The target was prefoldin subunit beta from the TACK group.

Target sequence: MSAGGEELPPSIRQQVARFQQLQQTLNAILVEKQRLEAELMEIRDALEELQKSSDDAVVYKAVGPVLVQTTKQKLVEELSERKELTETRLKLLEKQEQRTREQLDSLQKELRQALSSQGAG

Starting minibinder: NKKSKKAKELLKEILELMDNIQKFIELLKEKSGNPEDKEFYKKMIEIVQEKFNEKFKELLKILN

Here is the predicted structure of the unmutated complex.
């Protein structure tokens, strides 16, 4: 029930604030997705280059500021594990993004209906 | 009555900004294969969100 018919309901303040909060959440999700997508591209590129080397090639991995000698087999295994973990995290974020977008869409519809109610007078 | 009319105008503007934000996010996802498009839509989202925040501040002053 709107008060006076000419004024927006008090709940409008909370609904717009909630939209702002959800939008900030969505932005954070999208930034993290972009970071993970870049990491995944780097992992895929590294695995592709490793496949070109011989199985007994001497390879190095970066551990902070240093390079540590390892084997092709070990590095492929480590990168494959990171790839799978990164893909799993990305799928989770995609689900969170979808939920957040659905909540934003629902709030937008509610706000539009509230404005339409007030404007019909 | 003047405050009520201004609040409705601000809410209408906020709803348009919300629409624009969502449309730019869709375009960002669709065009992410081109780095120039990706950066363009990221920038547009930032600009529109800043405008949204400004309009929301104005609305809060009227509703408070």
């Amino acid at each position: 029930m709107s008060a006076g018919g000419e004024e927006l309901p008090p709940s409008i303040r909370q609904q717009v604030a909630r939209f702002q909060q959800l939008q900030q959440t969505l932005n954070a999700i999208l930034v993290e997705k972009q970071r993970l997508e870049a990491e995944l591209m780097e992992i895929r590129d590294a695995l592709e280059e490793l496949q070109k080397s011989s199985d007994d090639a001497v390879v190095y991995k970066a551990v902070g500021p240093v390079l540590v000698q390892t084997t092709k087999q070990k590095l492929v295994e480590e990168l494959s594990e990171r790839k799978e973990l990164t893909e799993t995290r990305l799928k989770l974020l995609e689900k969170q993004e979808q939920r957040t977008r659905e909540q934003l869409d629902s709030l937008q519809k509610e706000l539009r209906q509230a404005l339409s109610s007030q404007g019909a007078g | 009555n003047k405050k009520s009319k201004k609040a409705k105008e601000l809410l209408k503007e906020i709803l348009e900004l919300m629409d624009n934000i969502q449309k730019f996010i869709e375009l960002l996802k669709e065009k992410s294969g081109n780095p120039e498009d990706k950066e363009f839509y990221k920038k547009m989202i930032e600009i529109v969100q800043e405008k949204f925040n400004e309009k929301f501040k104005e609305l809060l002053k009227i509703l408070n």

All structures and outcomes here were computed, not measured, with each effect judged by comparing predicted interfaces.

The first candidate made the replacement L63M in the binder's second helix, where leucine rested against target R13. The predicted outcome was an improvement, and it became the current lead. M63 kept that contact, added a backbone hydrogen bond to R13 and reached target L8, probably because methionine is longer and more flexible.

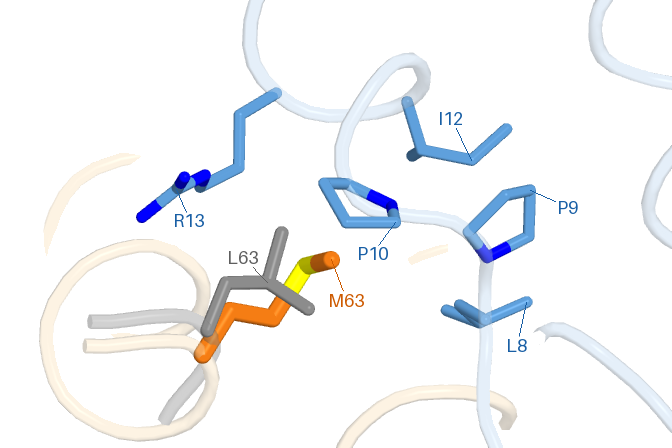
L63M near target L8, I12 and R13, with the old side chain gray, the new one orange and target residues blue. Each close-up shows one of several predicted models, with close polar atoms joined by dashes; a bond that most other predictions lack is treated as absent in the text.

Next came L11I/I21A/I45V/Q49M. Binder L11 lay against target L8, I12 and L115, I21 met Q23, Q49 hydrogen-bonded to N27, and I45 had no steady partner. The variant was predicted to bind far less tightly than the current lead. It could not be placed reliably, so the cause remained unclear.

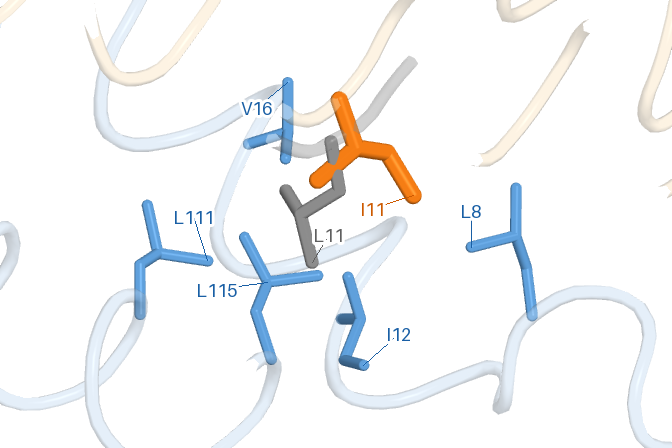
L11I beside target L8, I12 and L115.

M18I changed a first-helix methionine that contacted target F19, Q108 and L111. Taken on its own, it appeared to disfavor predicted binding strongly. The shorter, branched isoleucine missed L111, and binder I25 lost target L30. In these surroundings, methionine's reach may have helped seat the helix.

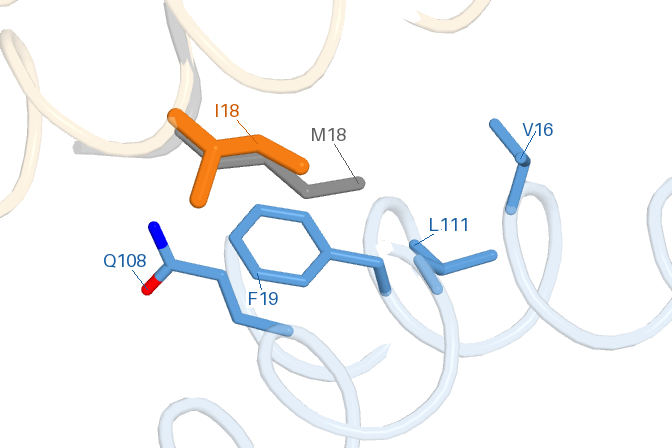
M18I among target F19, Q108 and L111.

K29D reversed the charge of a lysine that formed a salt bridge with target E97 but sat near R101. This candidate was expected to show weaker binding than the current lead. D29 paired with target K33 and R101 but faced the like charge of E97, and binder E26 lost its bridge to R101. The new pairings apparently did not repay those given up.

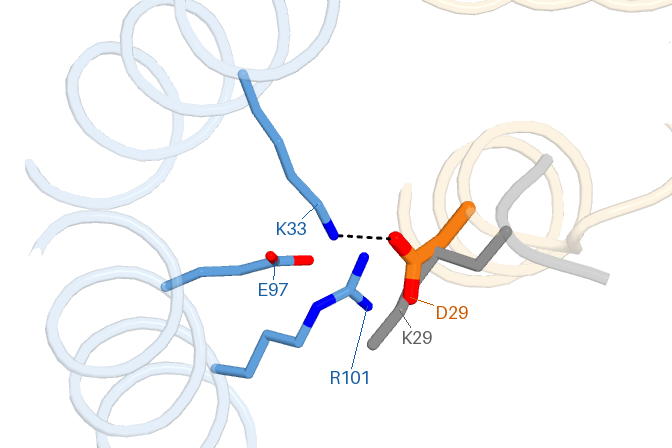
K29D near target K33, E97 and R101.

M18I/K29D combined those replacements, at the methionine against target F19, Q108 and L111 and the lysine paired with E97. Together they sharply decreased predicted affinity. No dependable binding arrangement emerged, and neither rescued the other.

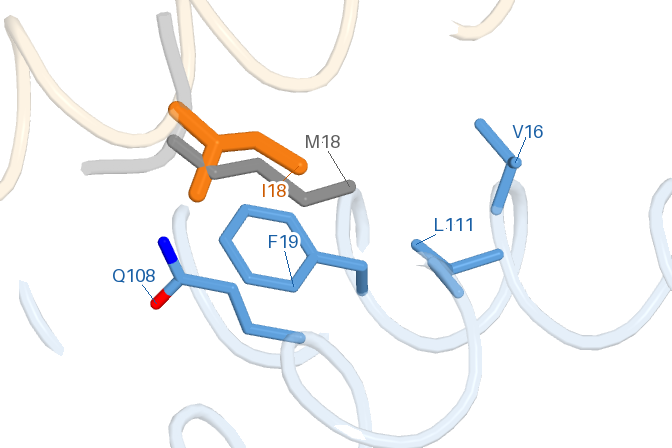
M18I with target V16, F19, Q108 and L111.

L15A/Q22R/I25M altered the first helix, where L15 touched target L111, R112 and L115, Q22 hydrogen-bonded to Q23, and I25 met L26 and L30. The computed outcome was a steep decline, with no trustworthy placement. Removing leucine's nonpolar bulk was a plausible cause, though it was not tested separately.

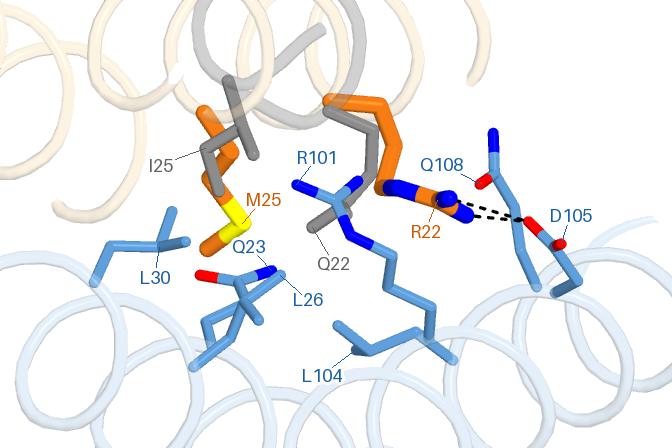
Q22R and I25M near target Q23, L26, L30 and R101.

In L11Q/K42R/I45M/F56L, the original L11 contacted target L8, I12 and L115, K42 hydrogen-bonded to Q34, and F56 covered V16, A17 and Q20, while I45 lacked a steady contact. This candidate was modelled as binding much less tightly than the current lead, and its position was uncertain. A polar group among nonpolar residues at 11, or less bulk at 56, could have contributed.

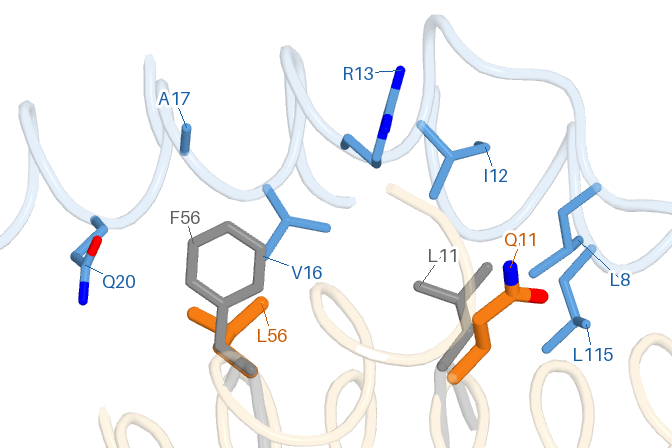
L11Q and F56L laid onto the earlier design's pose, near target L8, I12, V16 and Q20.

K8R/M18I/I25L replaced the lysine against target L8, L115 and Q118, the methionine against F19, Q108 and L111, and the isoleucine against L26 and L30. The set appeared to favor predicted binding and became the current lead. R8 hydrogen-bonded to the backbones of target G5 and L115, and L25 made a backbone hydrogen bond with R101. Binder Q22 and K38 gained target D105 and E37. I18 still missed L111, so its companions probably offset that loss or changed how the helix sat.

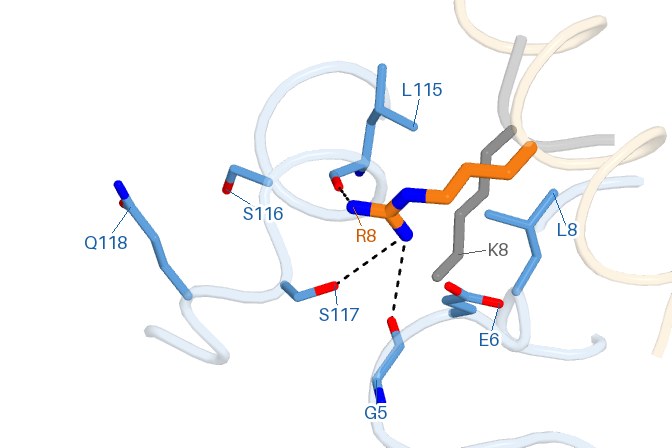
K8R near target G5, E6, L8 and L115.

Q49E/L59K put charges where binder Q49 hydrogen-bonded to target N27 and L59 grazed I12. Far weaker binding than the current lead's was predicted, and no reliable complex formed in the model. Either charge might have been costly to shield from water.

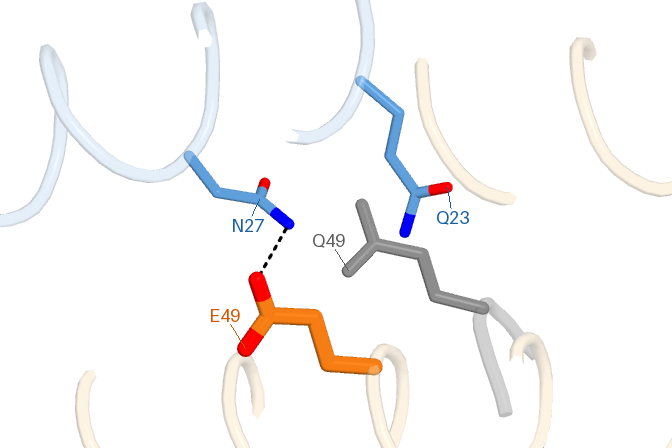
Q49E beside target Q23 and N27.

R8M/Q22N/K29G/K42P changed residues that hydrogen-bonded to target G5 and L115 (R8), D105 (Q22) and Q34 (K42), or leaned on R101 (K29). Predicted affinity fell greatly. M8 touched target L8 and Q118 without the backbone bonds, N22 switched to Q108, and G29 and P42 made only glancing contact. Glycine and proline also tend to destabilize helices, which may have compounded the losses.

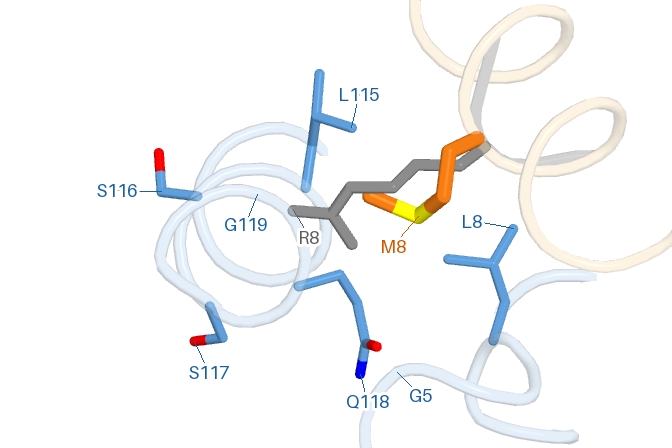
R8M near target G5, L8, L115 and Q118.

The next candidate was P35M/E39R/K42V/N64A. Of these binder residues, only K42 had a steady partner, hydrogen-bonding to target Q34. The modelled outcome was an improvement, making this the current lead. M35 lay across target E37, A38 and M41, V42 rested on Q34, R39 brushed it, and A64 stayed free. Binder L28 also gained target L30. Extending the nonpolar contact along this target helix likely helped, although no replacement was isolated.

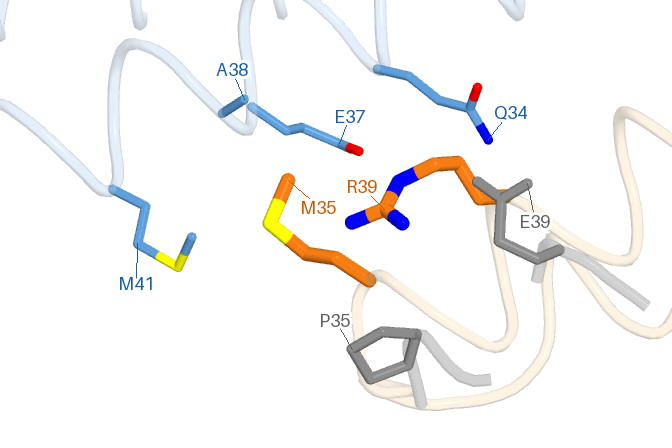
P35M and E39R near target Q34, E37, A38 and M41.

R8N/I18F/F52M/N53A replaced the arginine bonded to target G5 and L115, the isoleucine on F19 and Q108, the phenylalanine on V16, F19 and Q20, and the asparagine bonded to Q20. The variant was predicted to bind about as tightly as the current lead, which was retained. N8 kept only L115, M52 moved to Q23, and A53 scarcely reached Q20. However, F18 added target L104, and binder I14 and L15 gained F19, perhaps balancing the losses.

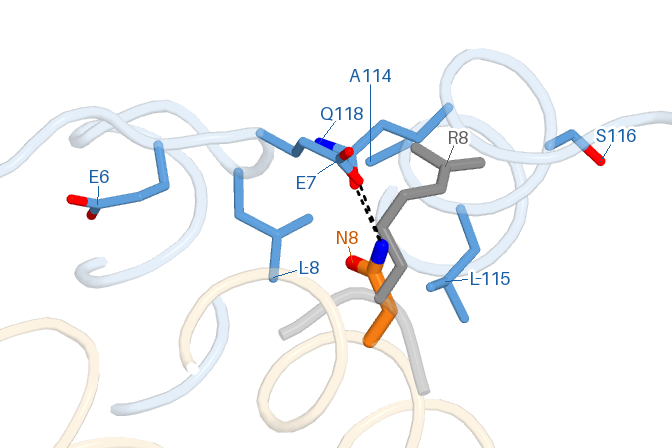
R8N near target E6, L8 and L115.

N53T revisited the asparagine hydrogen-bonded to target Q20. Alone, it appeared neutral for predicted binding and was not carried forward. Threonine's hydroxyl evidently could supply the same bond.

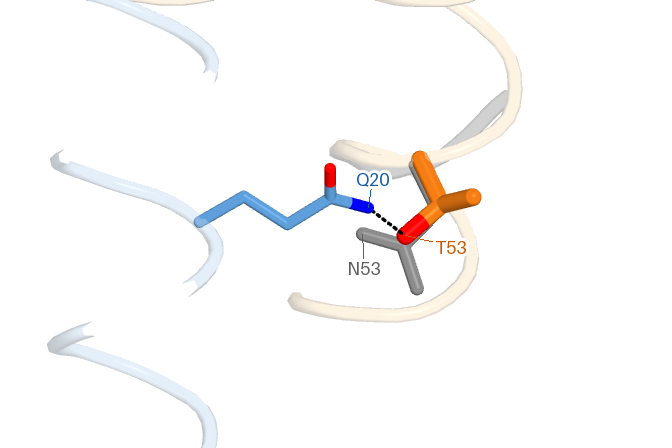
N53T beside target Q20.

L11I/L15N/V42I/L59W followed. Binder L11 touched target L8 and L115, L15 touched L111, R112 and L115, V42 met Q34, and L59 skimmed L8, I12 and V16. The candidate was expected to bind far more weakly than the current lead. The binder shifted, with W59 against target L8, L115 and Q118 and I42 adding L30. I11 lost L8, and N15 only grazed R112. Bulky tryptophan may have displaced a helix already loosened by the polar residue at 15.

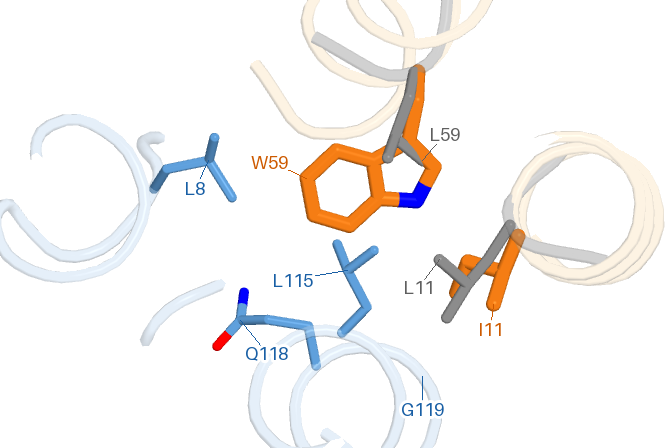
L11I and L59W near target L8, L115 and Q118, with the old binder laid onto the new pose.

K29D/Q49T changed a lysine that now lay against target R101, without its earlier E97 bridge, and a glutamine resting on Q23. The pair increased predicted affinity and became the current lead. D29 formed a salt bridge with R101, though still near E97, while T49 kept Q23 and restored the hydrogen bond to N27. Unlike before, the reversal sacrificed no bridge at 29, which may explain the difference, but T49 could also have been responsible.

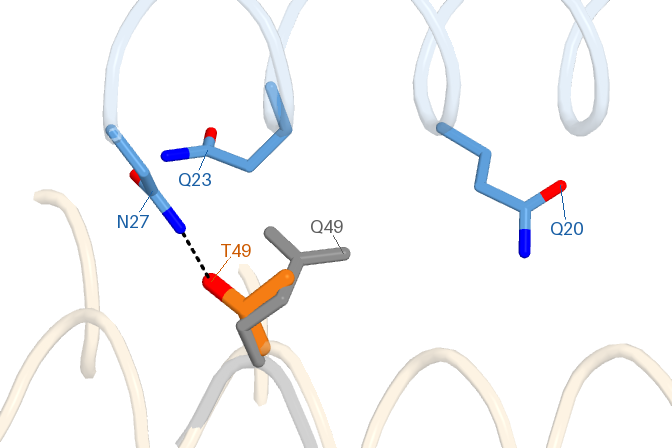
Q49T near target Q20, Q23 and N27.

R8Y/I21T/L28F replaced the arginine that bonded to target G5 and L115 and touched E6 and L8, the isoleucine on Q23, and the leucine on L30. The predicted outcome was a decline. Y8 retained only L115, T21 hardly met Q23, and F28 stayed on L30. Contacts lost at 8 and 21, with little in return, were the likely cause.

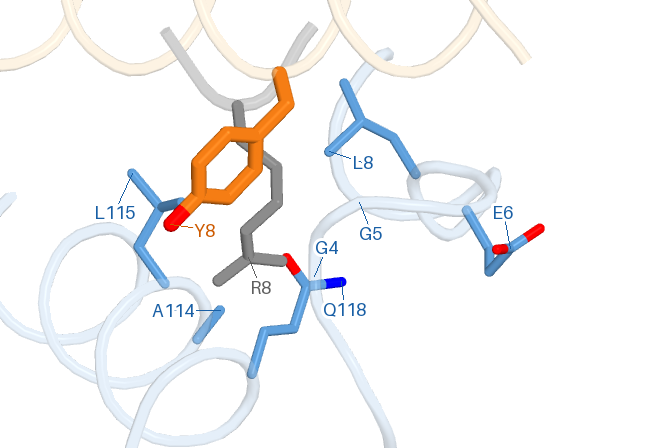
R8Y near target G5, E6, L8 and L115.

The best design overall was therefore the K29D/Q49T candidate, predicted to bind far better than the start, with a confidently modelled interface. It carried K8R/M18I/I25L/K29D/P35M/E39R/K42V/Q49T/L63M/N64A.

Final sequence: NKKSKKARELLKEILELIDNIQKFLELLDEKSGNMEDKRFYVKMIEIVTEKFNEKFKELLKIMA

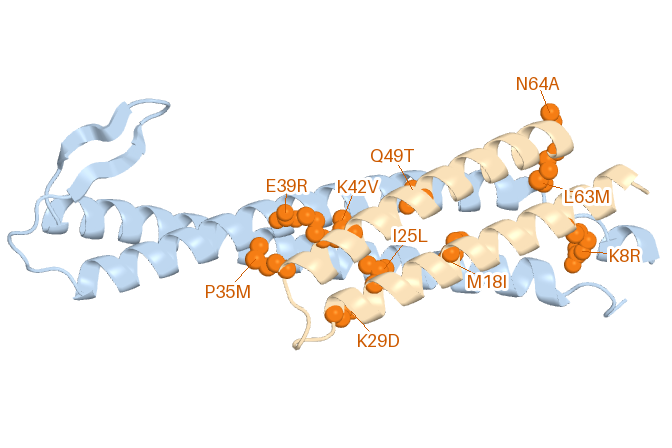
The final complex, with the target pale blue, the binder pale orange and side chains that differ from the start as orange spheres.

Overall, the predictions favored nonpolar side chains along both binder helices. Leucines at 11 and 15 covered the target patch of L8, L111 and L115, and every candidate changing either fared far worse, though always with other replacements. The best design also had hydrophobic residues at 18, 25 and 28 against target F19, L26 and L30, aromatics at 52 and 56 over V16 and Q20, and methionines at 35 and 63 reaching M41 and R13.

Among polar contacts, the favored designs had arginine at 8 for target backbone bonds, aspartate at 19 for R112, and neutral hydrogen-bonding residues at 49 and 53 for N27 and Q20. M18I and K29D hurt alone and succeeded only in later combinations, so each depended on its surroundings. The predictions argued, mostly through grouped replacements, against small or polar residues in the leucine patch, charges at 49 and 59, tryptophan at 59, and glycine or proline within the contacting helices.